How does a binder grip a surface where greasy side chains sit right beside charged ones? This site on an acylphosphatase from Opitutae, formed mostly by helices and loops, mixes phenylalanine, isoleucine and alanine with several glutamates. Covering nonpolar surface generally pays, but stripping water from a charge is costly unless it finds a partner.

The target sequence: MADTDTFFLRVLFDGRVQGVGFRWSTLTVAKDFAITGFVKNLPDGKVELHAEGEEIVVRAFLEALRSKMALFVEGCQVVEERAPQRYEDFSIAY

The starting binder, a nanobody: QVQLQESGGGLVQPGGSLRLSCAASGLTPALLLMSWYRQAPGKERELVATTALEIDVTQYADSVKGRFTISRDNAKNTVSLQMNSLKPEDTAVYYCNLRRFKGLSSTEYWGQGTQVTVSS

Structure prediction before any mutation:
């Protein structure tokens, strides 16, 4: 992965997304993709996701996660950008 | 052992169409991206289109958007590139590429290429 230009997604998930294993499912899915970032529960009941890497890989990751968690997610807000890499692994944040 | 076989190249007039195919064998479970690259004489190889084999995502180079369509045939582990409204600038050797991911790293496999020539 080149350091000069990486694709970044910030996603907010809403719905029945806390207390259902969402963060652990996200970590499990992320192991199959070359991405870095984090997933975190927010106090308002939403889940925040940061994912970065090569654009097609990050988009494939999000599509795989949305498919796996489709029954729990009611909506998501996605912000995209290109920026230098920020994270060294993919983790659950608190 | 991963092997890639391209087909479908040839000579066509400007405005014409061609369909390239790439059959893959020796695949193992993983995130697999299949892509078409092209290389014109005197130029660097450039990405044309990419799709994931089991995930419905695609990407195209700006120069081919609206004219080229990448598609998958899951039964045959084949991706195809439908090339419409061809221009002389599309003349190149087209290569099939497969990337297999393991963690944060990946391995690339390349076909031998197929010539596409757009000329009157």

All structures and outcomes here are computed rather than measured, with each change in binding reflecting how a structure prediction model rates the variant's interface. Numbering is sequential along each chain, with no antibody scheme. Each variant is made from, and compared with, the best design so far, called the baseline.

What does V57L do in the binder's CDR2?

Result: The calculation strongly disfavors it. The valine rests against target I56, R59 and A60, whereas the leucine variant cannot be placed reliably. One extra carbon may be too much against this helix.

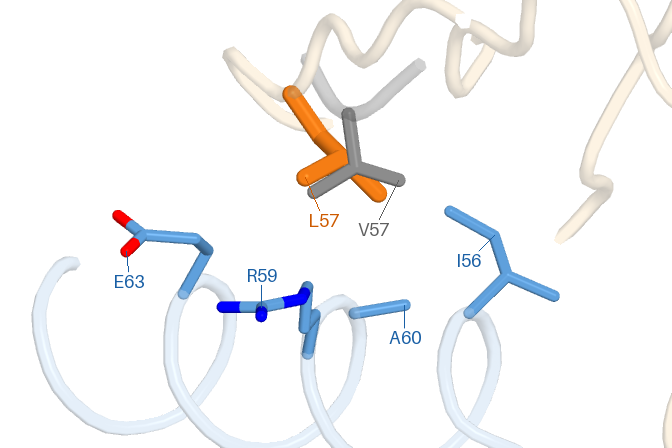
V57L, with the old side chain gray, the new one orange, and target I56, R59, A60 and E63 blue. In every panel, a dashed line is a polar contact in that particular model; only those that persist from model to model count as bonds in the text.

How does F101W fare in CDR3?

Result: It is strongly disfavored. Binder F101 touches target A34 and V57, and with tryptophan the binding arrangement becomes uncertain. The double ring probably fits this space poorly.

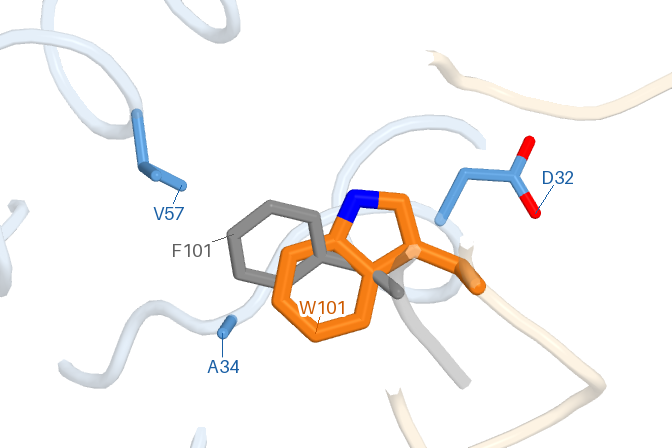
F101W overlaid on the baseline pose, near target D32, A34 and V57.

What about L33Y/V57W/R99I/G103I, spanning all three CDRs?

Result: The set is heavily disfavored, and no dependable pose emerges. It enlarges binder L33 and V57, both against target I56, removes the salt bridge from binder R99 to target E54, and adds bulk where G103 grazes the target. Any of these could be responsible.

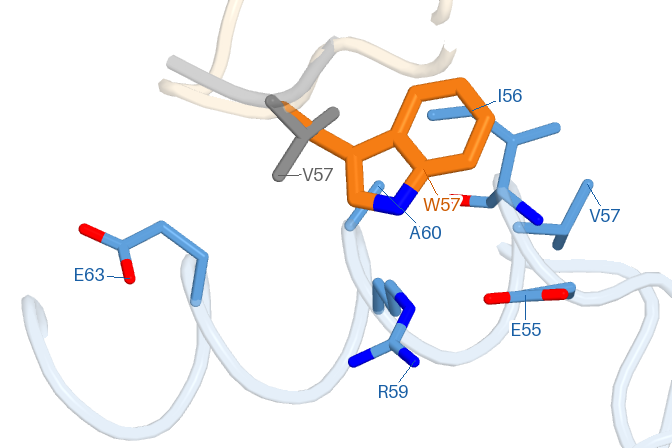
V57W overlaid on the baseline pose, near target I56, R59, A60 and E63.

What happens with I55S in CDR2?

Result: The calculation disfavors it by a wide margin. Isoleucine reaches target F33, A60 and E63, while serine keeps only E63. Binder L104 gains a contact with target T36, apparently too little to replace the lost nonpolar packing.

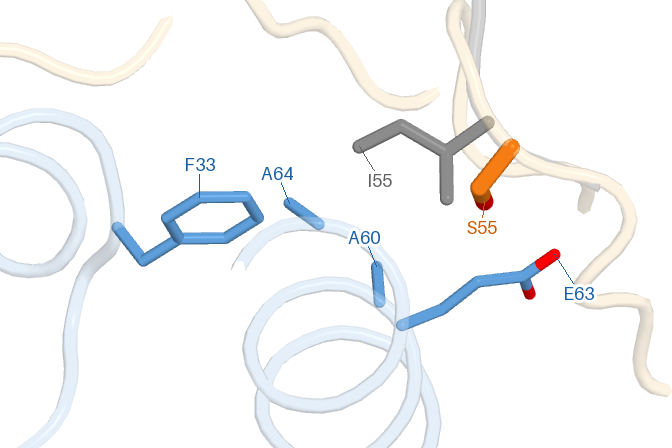
I55S beside target F33, A60, E63 and A64.

How does CDR2 respond to Q59P?

Result: Proline is strongly disfavored. Binder Q59 hydrogen-bonds to target E55 and leans on target I56, but the variant has no trustworthy placement. Proline cannot make that bond and may also distort the backbone.

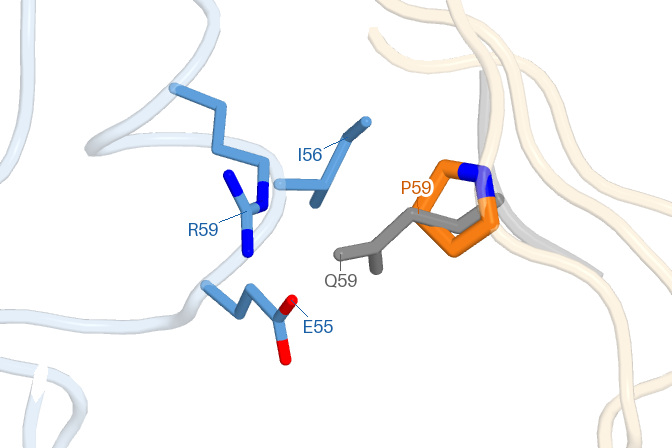
Q59P overlaid on the baseline pose, with target E55, I56 and R59.

What does a charge do, through I55D?

Result: It is sharply disfavored, leaving the pose unresolved. Aspartate would sit where isoleucine covers target F33 and A60, next to the like-charged E63. Together with serine, it suggests that this position needs a sizeable hydrophobic group.

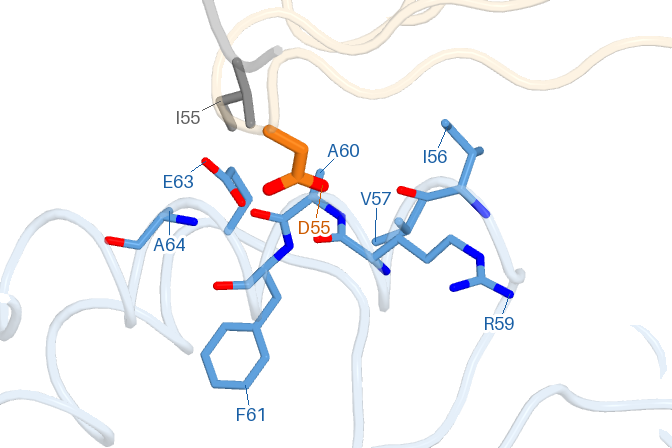
I55D overlaid on the baseline pose, near target A60, E63 and A64.

Where does L33F/R99G/F101Y/L104D land?

Result: The calculation strongly disfavors it and finds no convincing arrangement. The salt bridge to target E54 is removed, and side chains touching target I56, V57 and A34 all change, so the cause cannot be isolated.

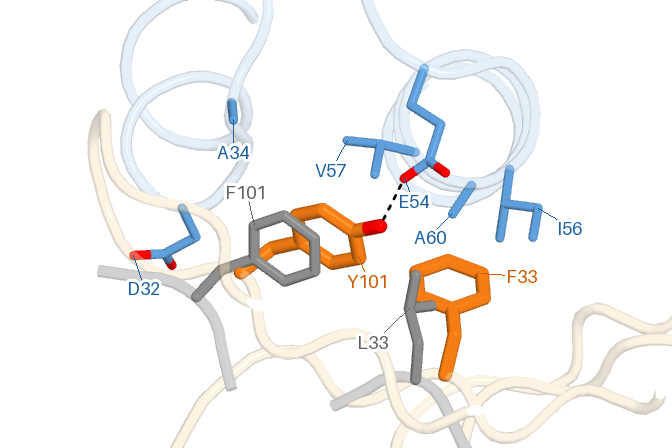
F101Y and L33F near target A34, E54, I56 and V57.

What comes of pairing Q59L/L104R?

Result: The pair is favored and becomes the baseline. Binder L59 gives up the hydrogen bond to target E55 but lies against both E55 and I56. Binder R104 keeps the contact with target A34 and adds a hydrogen bond to the backbone of target I35. Either mutation, or both, could supply the predicted gain.

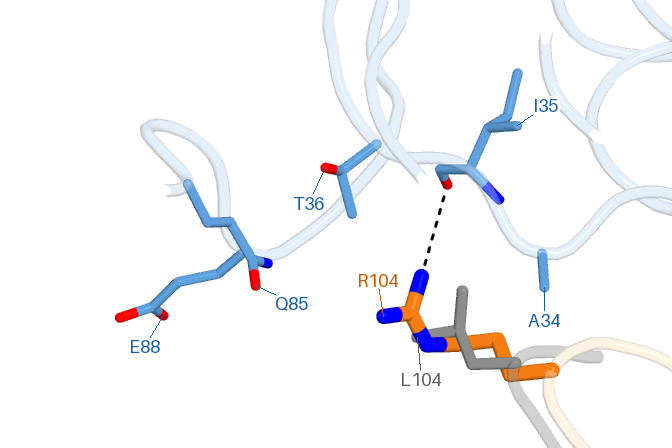
L104R beside target A34, I35 and T36.

How does V57I/L59H/F101I/R104L compare?

Result: It is heavily disfavored, with no reliable pose. Reverting binder position 104 removes the hydrogen bond to target I35, while the other mutations reshape side chains lying along the target helix from E55 to E63. Their separate effects are unknown.

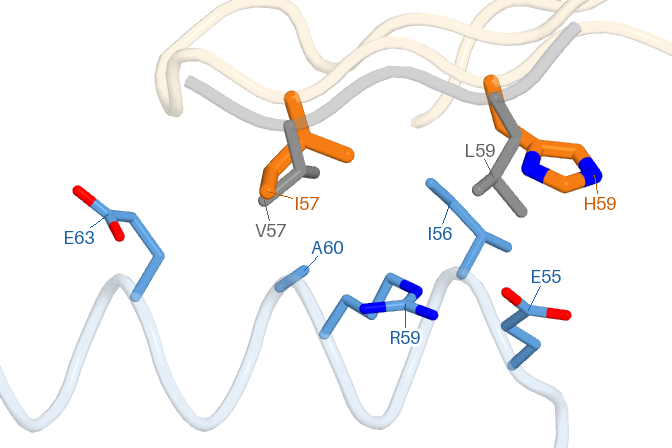
V57I and L59H near target E55, I56, R59, A60 and E63.

What does reversing a charge with R104D do?

Result: The calculation favors it, so D104 is carried forward with L59. Arginine's contacts with target A34 and I35 vanish, and aspartate makes no lasting replacement. Binder V57 also loses target E63. However, binder F101 now meets target F33 and A60 and forms a backbone-to-backbone hydrogen bond with target A34, so the benefit may come indirectly, from CDR3 settling differently.

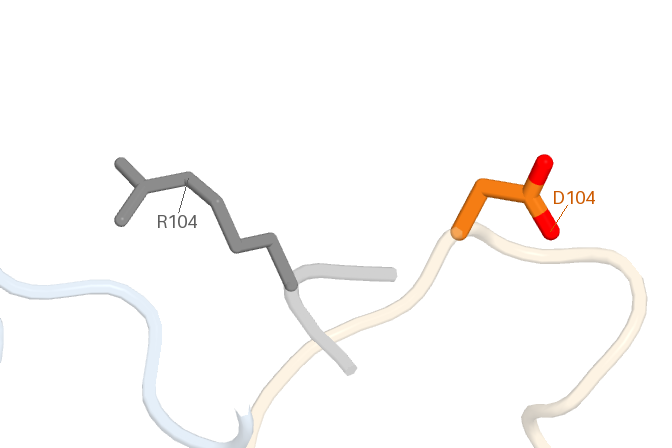
R104D, with the old binder overlaid on the new pose and no target residue close enough to draw.

What is the effect of L31F in CDR1?

Result: It is strongly disfavored. Leucine touches target D32 and F33, while phenylalanine touches F33 and A60, and the pose shifts. Binder F101 loses its newly gained contacts, suggesting that the two rings compete for the same patch.

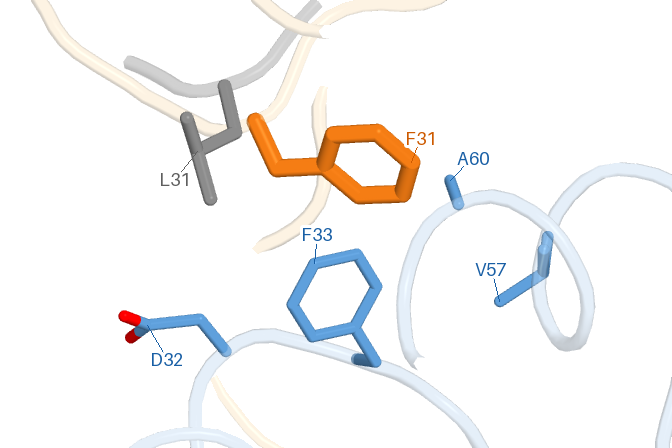
L31F beside target D32, F33, V57 and A60.

And L31R at the same position?

Result: Arginine is disfavored by a large margin, and the binder's placement becomes doubtful. It could in principle pair with target D32, but its charged tip may be a poor substitute for leucine against target F33.

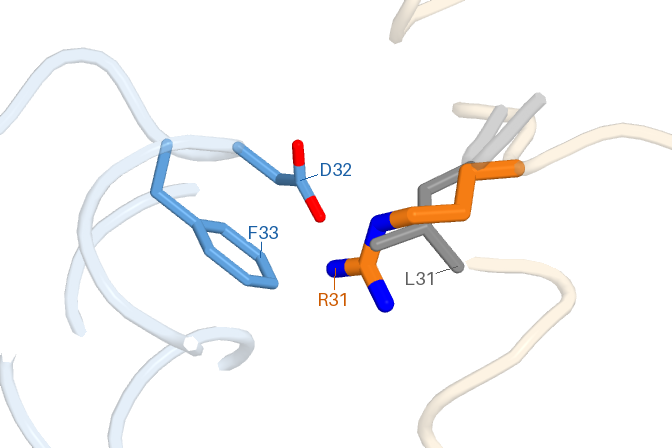
L31R overlaid on the baseline pose, with target D32 and F33.

What happens with A30G/L31F?

Result: The calculation strongly disfavors the pair. Binder position 30 makes no persistent contact before or after. Binder F31 reaches target F33, V57 and A60, but binder F101 again loses its backbone hydrogen bond and its hold on target F33 and A60, gaining only packing against target A34.

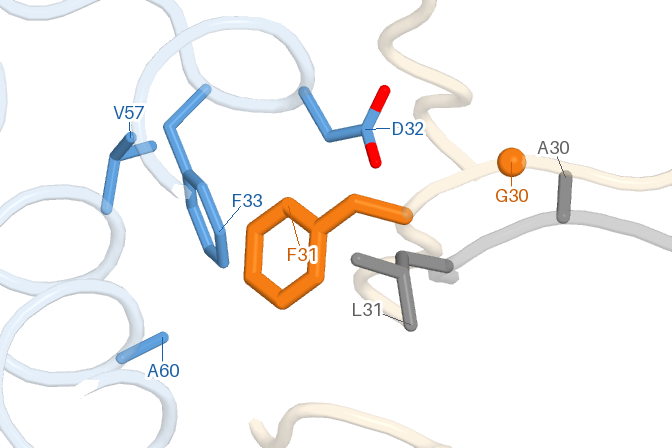
L31F and A30G with target D32, F33, V57 and A60.

How does L31F/L32I/D56N/D104R fare?

Result: This combination is favored, and all four mutations enter the baseline. Binder F31 covers target F33, V57 and A60, binder R104 regains target A34 and the I35 backbone, and binder V57 recovers target E63. Binder F101 loses the same contacts as in the other F31 variants.

Binder position 32 still has no steady contact, and position 56 only brushes target E63, though removing its negative charge may ease repulsion. Perhaps R104 secures the target loop once F101 lets go, but no variant isolates what makes F31 acceptable here.

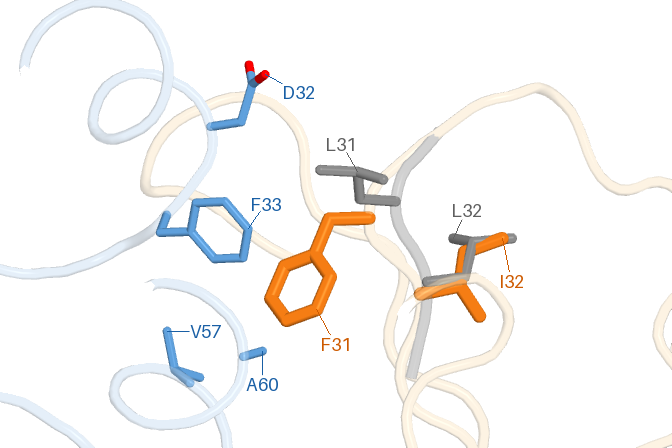
L31F and L32I with target D32, F33, V57 and A60.

What about I55V/R99W/G103I/R104K?

Result: It is sharply disfavored and cannot be positioned with confidence. The mutations trim the side chain on target F33, remove the salt bridge to target E54, add bulk beside the target loop and replace the arginine bonded to target I35. Each is a plausible contributor.

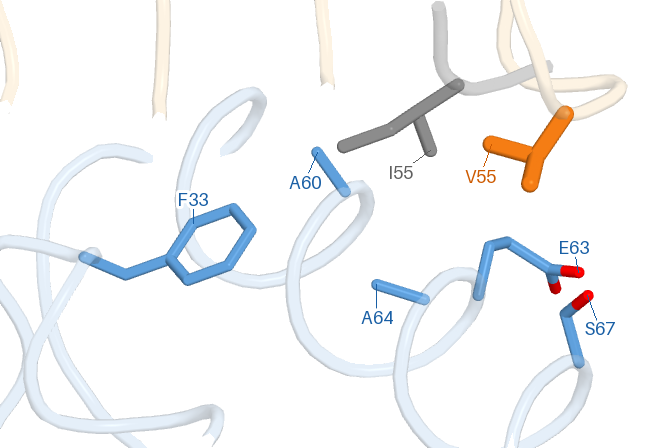
I55V near target F33, A60, E63 and A64.

What does T50R do in CDR2?

Result: The calculation strongly disfavors it, yielding no settled pose. Threonine sits against target I56, where a long, charged arginine probably lacks room, even with target E54 nearby.

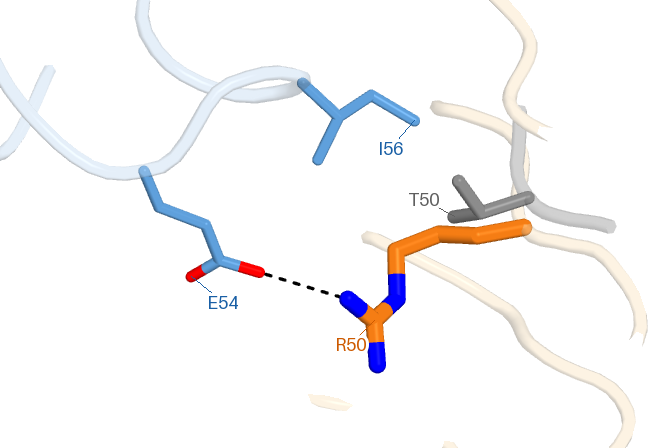
T50R beside target E54 and I56.

How does L59A compare?

Result: Alanine is disfavored, though less severely than the other rejected variants. Leucine lies against target E55 and I56, whereas alanine scarcely reaches I56, and binder R104 also loses its packing with target A34. This position seems to need some reach.

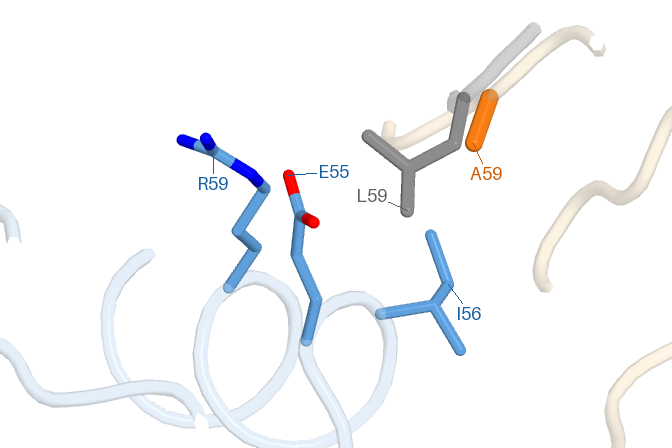
L59A beside target E55, I56 and R59.

The best design overall carries L31F/L32I/D56N/Q59L/L104R. The calculation strongly favors it over the start, and its interface is predicted with confidence.

Its sequence: QVQLQESGGGLVQPGGSLRLSCAASGLTPAFILMSWYRQAPGKERELVATTALEINVTLYADSVKGRFTISRDNAKNTVSLQMNSLKPEDTAVYYCNLRRFKGRSSTEYWGQGTQVTVSS

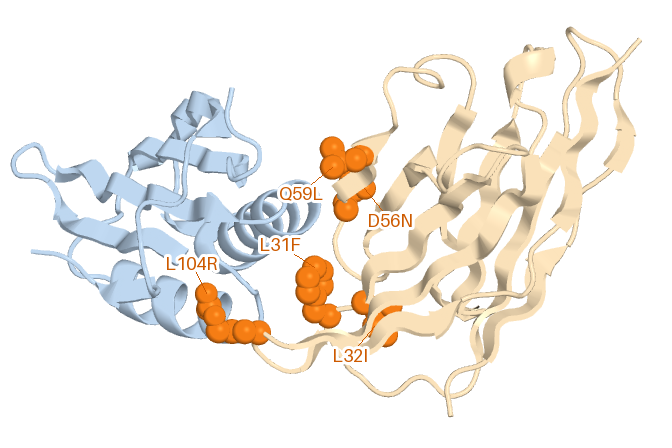
The final complex, with the target pale blue, the binder pale orange and side chains that differ from the start as orange spheres.

For this target, the predictions favor a closely fitted nonpolar center with polar contacts at its edge. Binder L33, T50, V57 and L59 surround target I56, with a compact side chain preferred at 57 and a longer one at 59. Binder I55 and F31 cover target F33 and A60, while the ring of binder F101 meets target V57. F31 is favored only alongside its accompanying mutations.

At the edge, binder R99 pairs with target E54, though its contribution is never tested alone. Binder position 104 depends on context: aspartate is favored with L31, while the best design uses arginine to reach the target backbone. The predictions argue against extra bulk at binder positions 57 and 101, serine or aspartate at 55, arginine at 31 or 50, and proline or alanine at 59.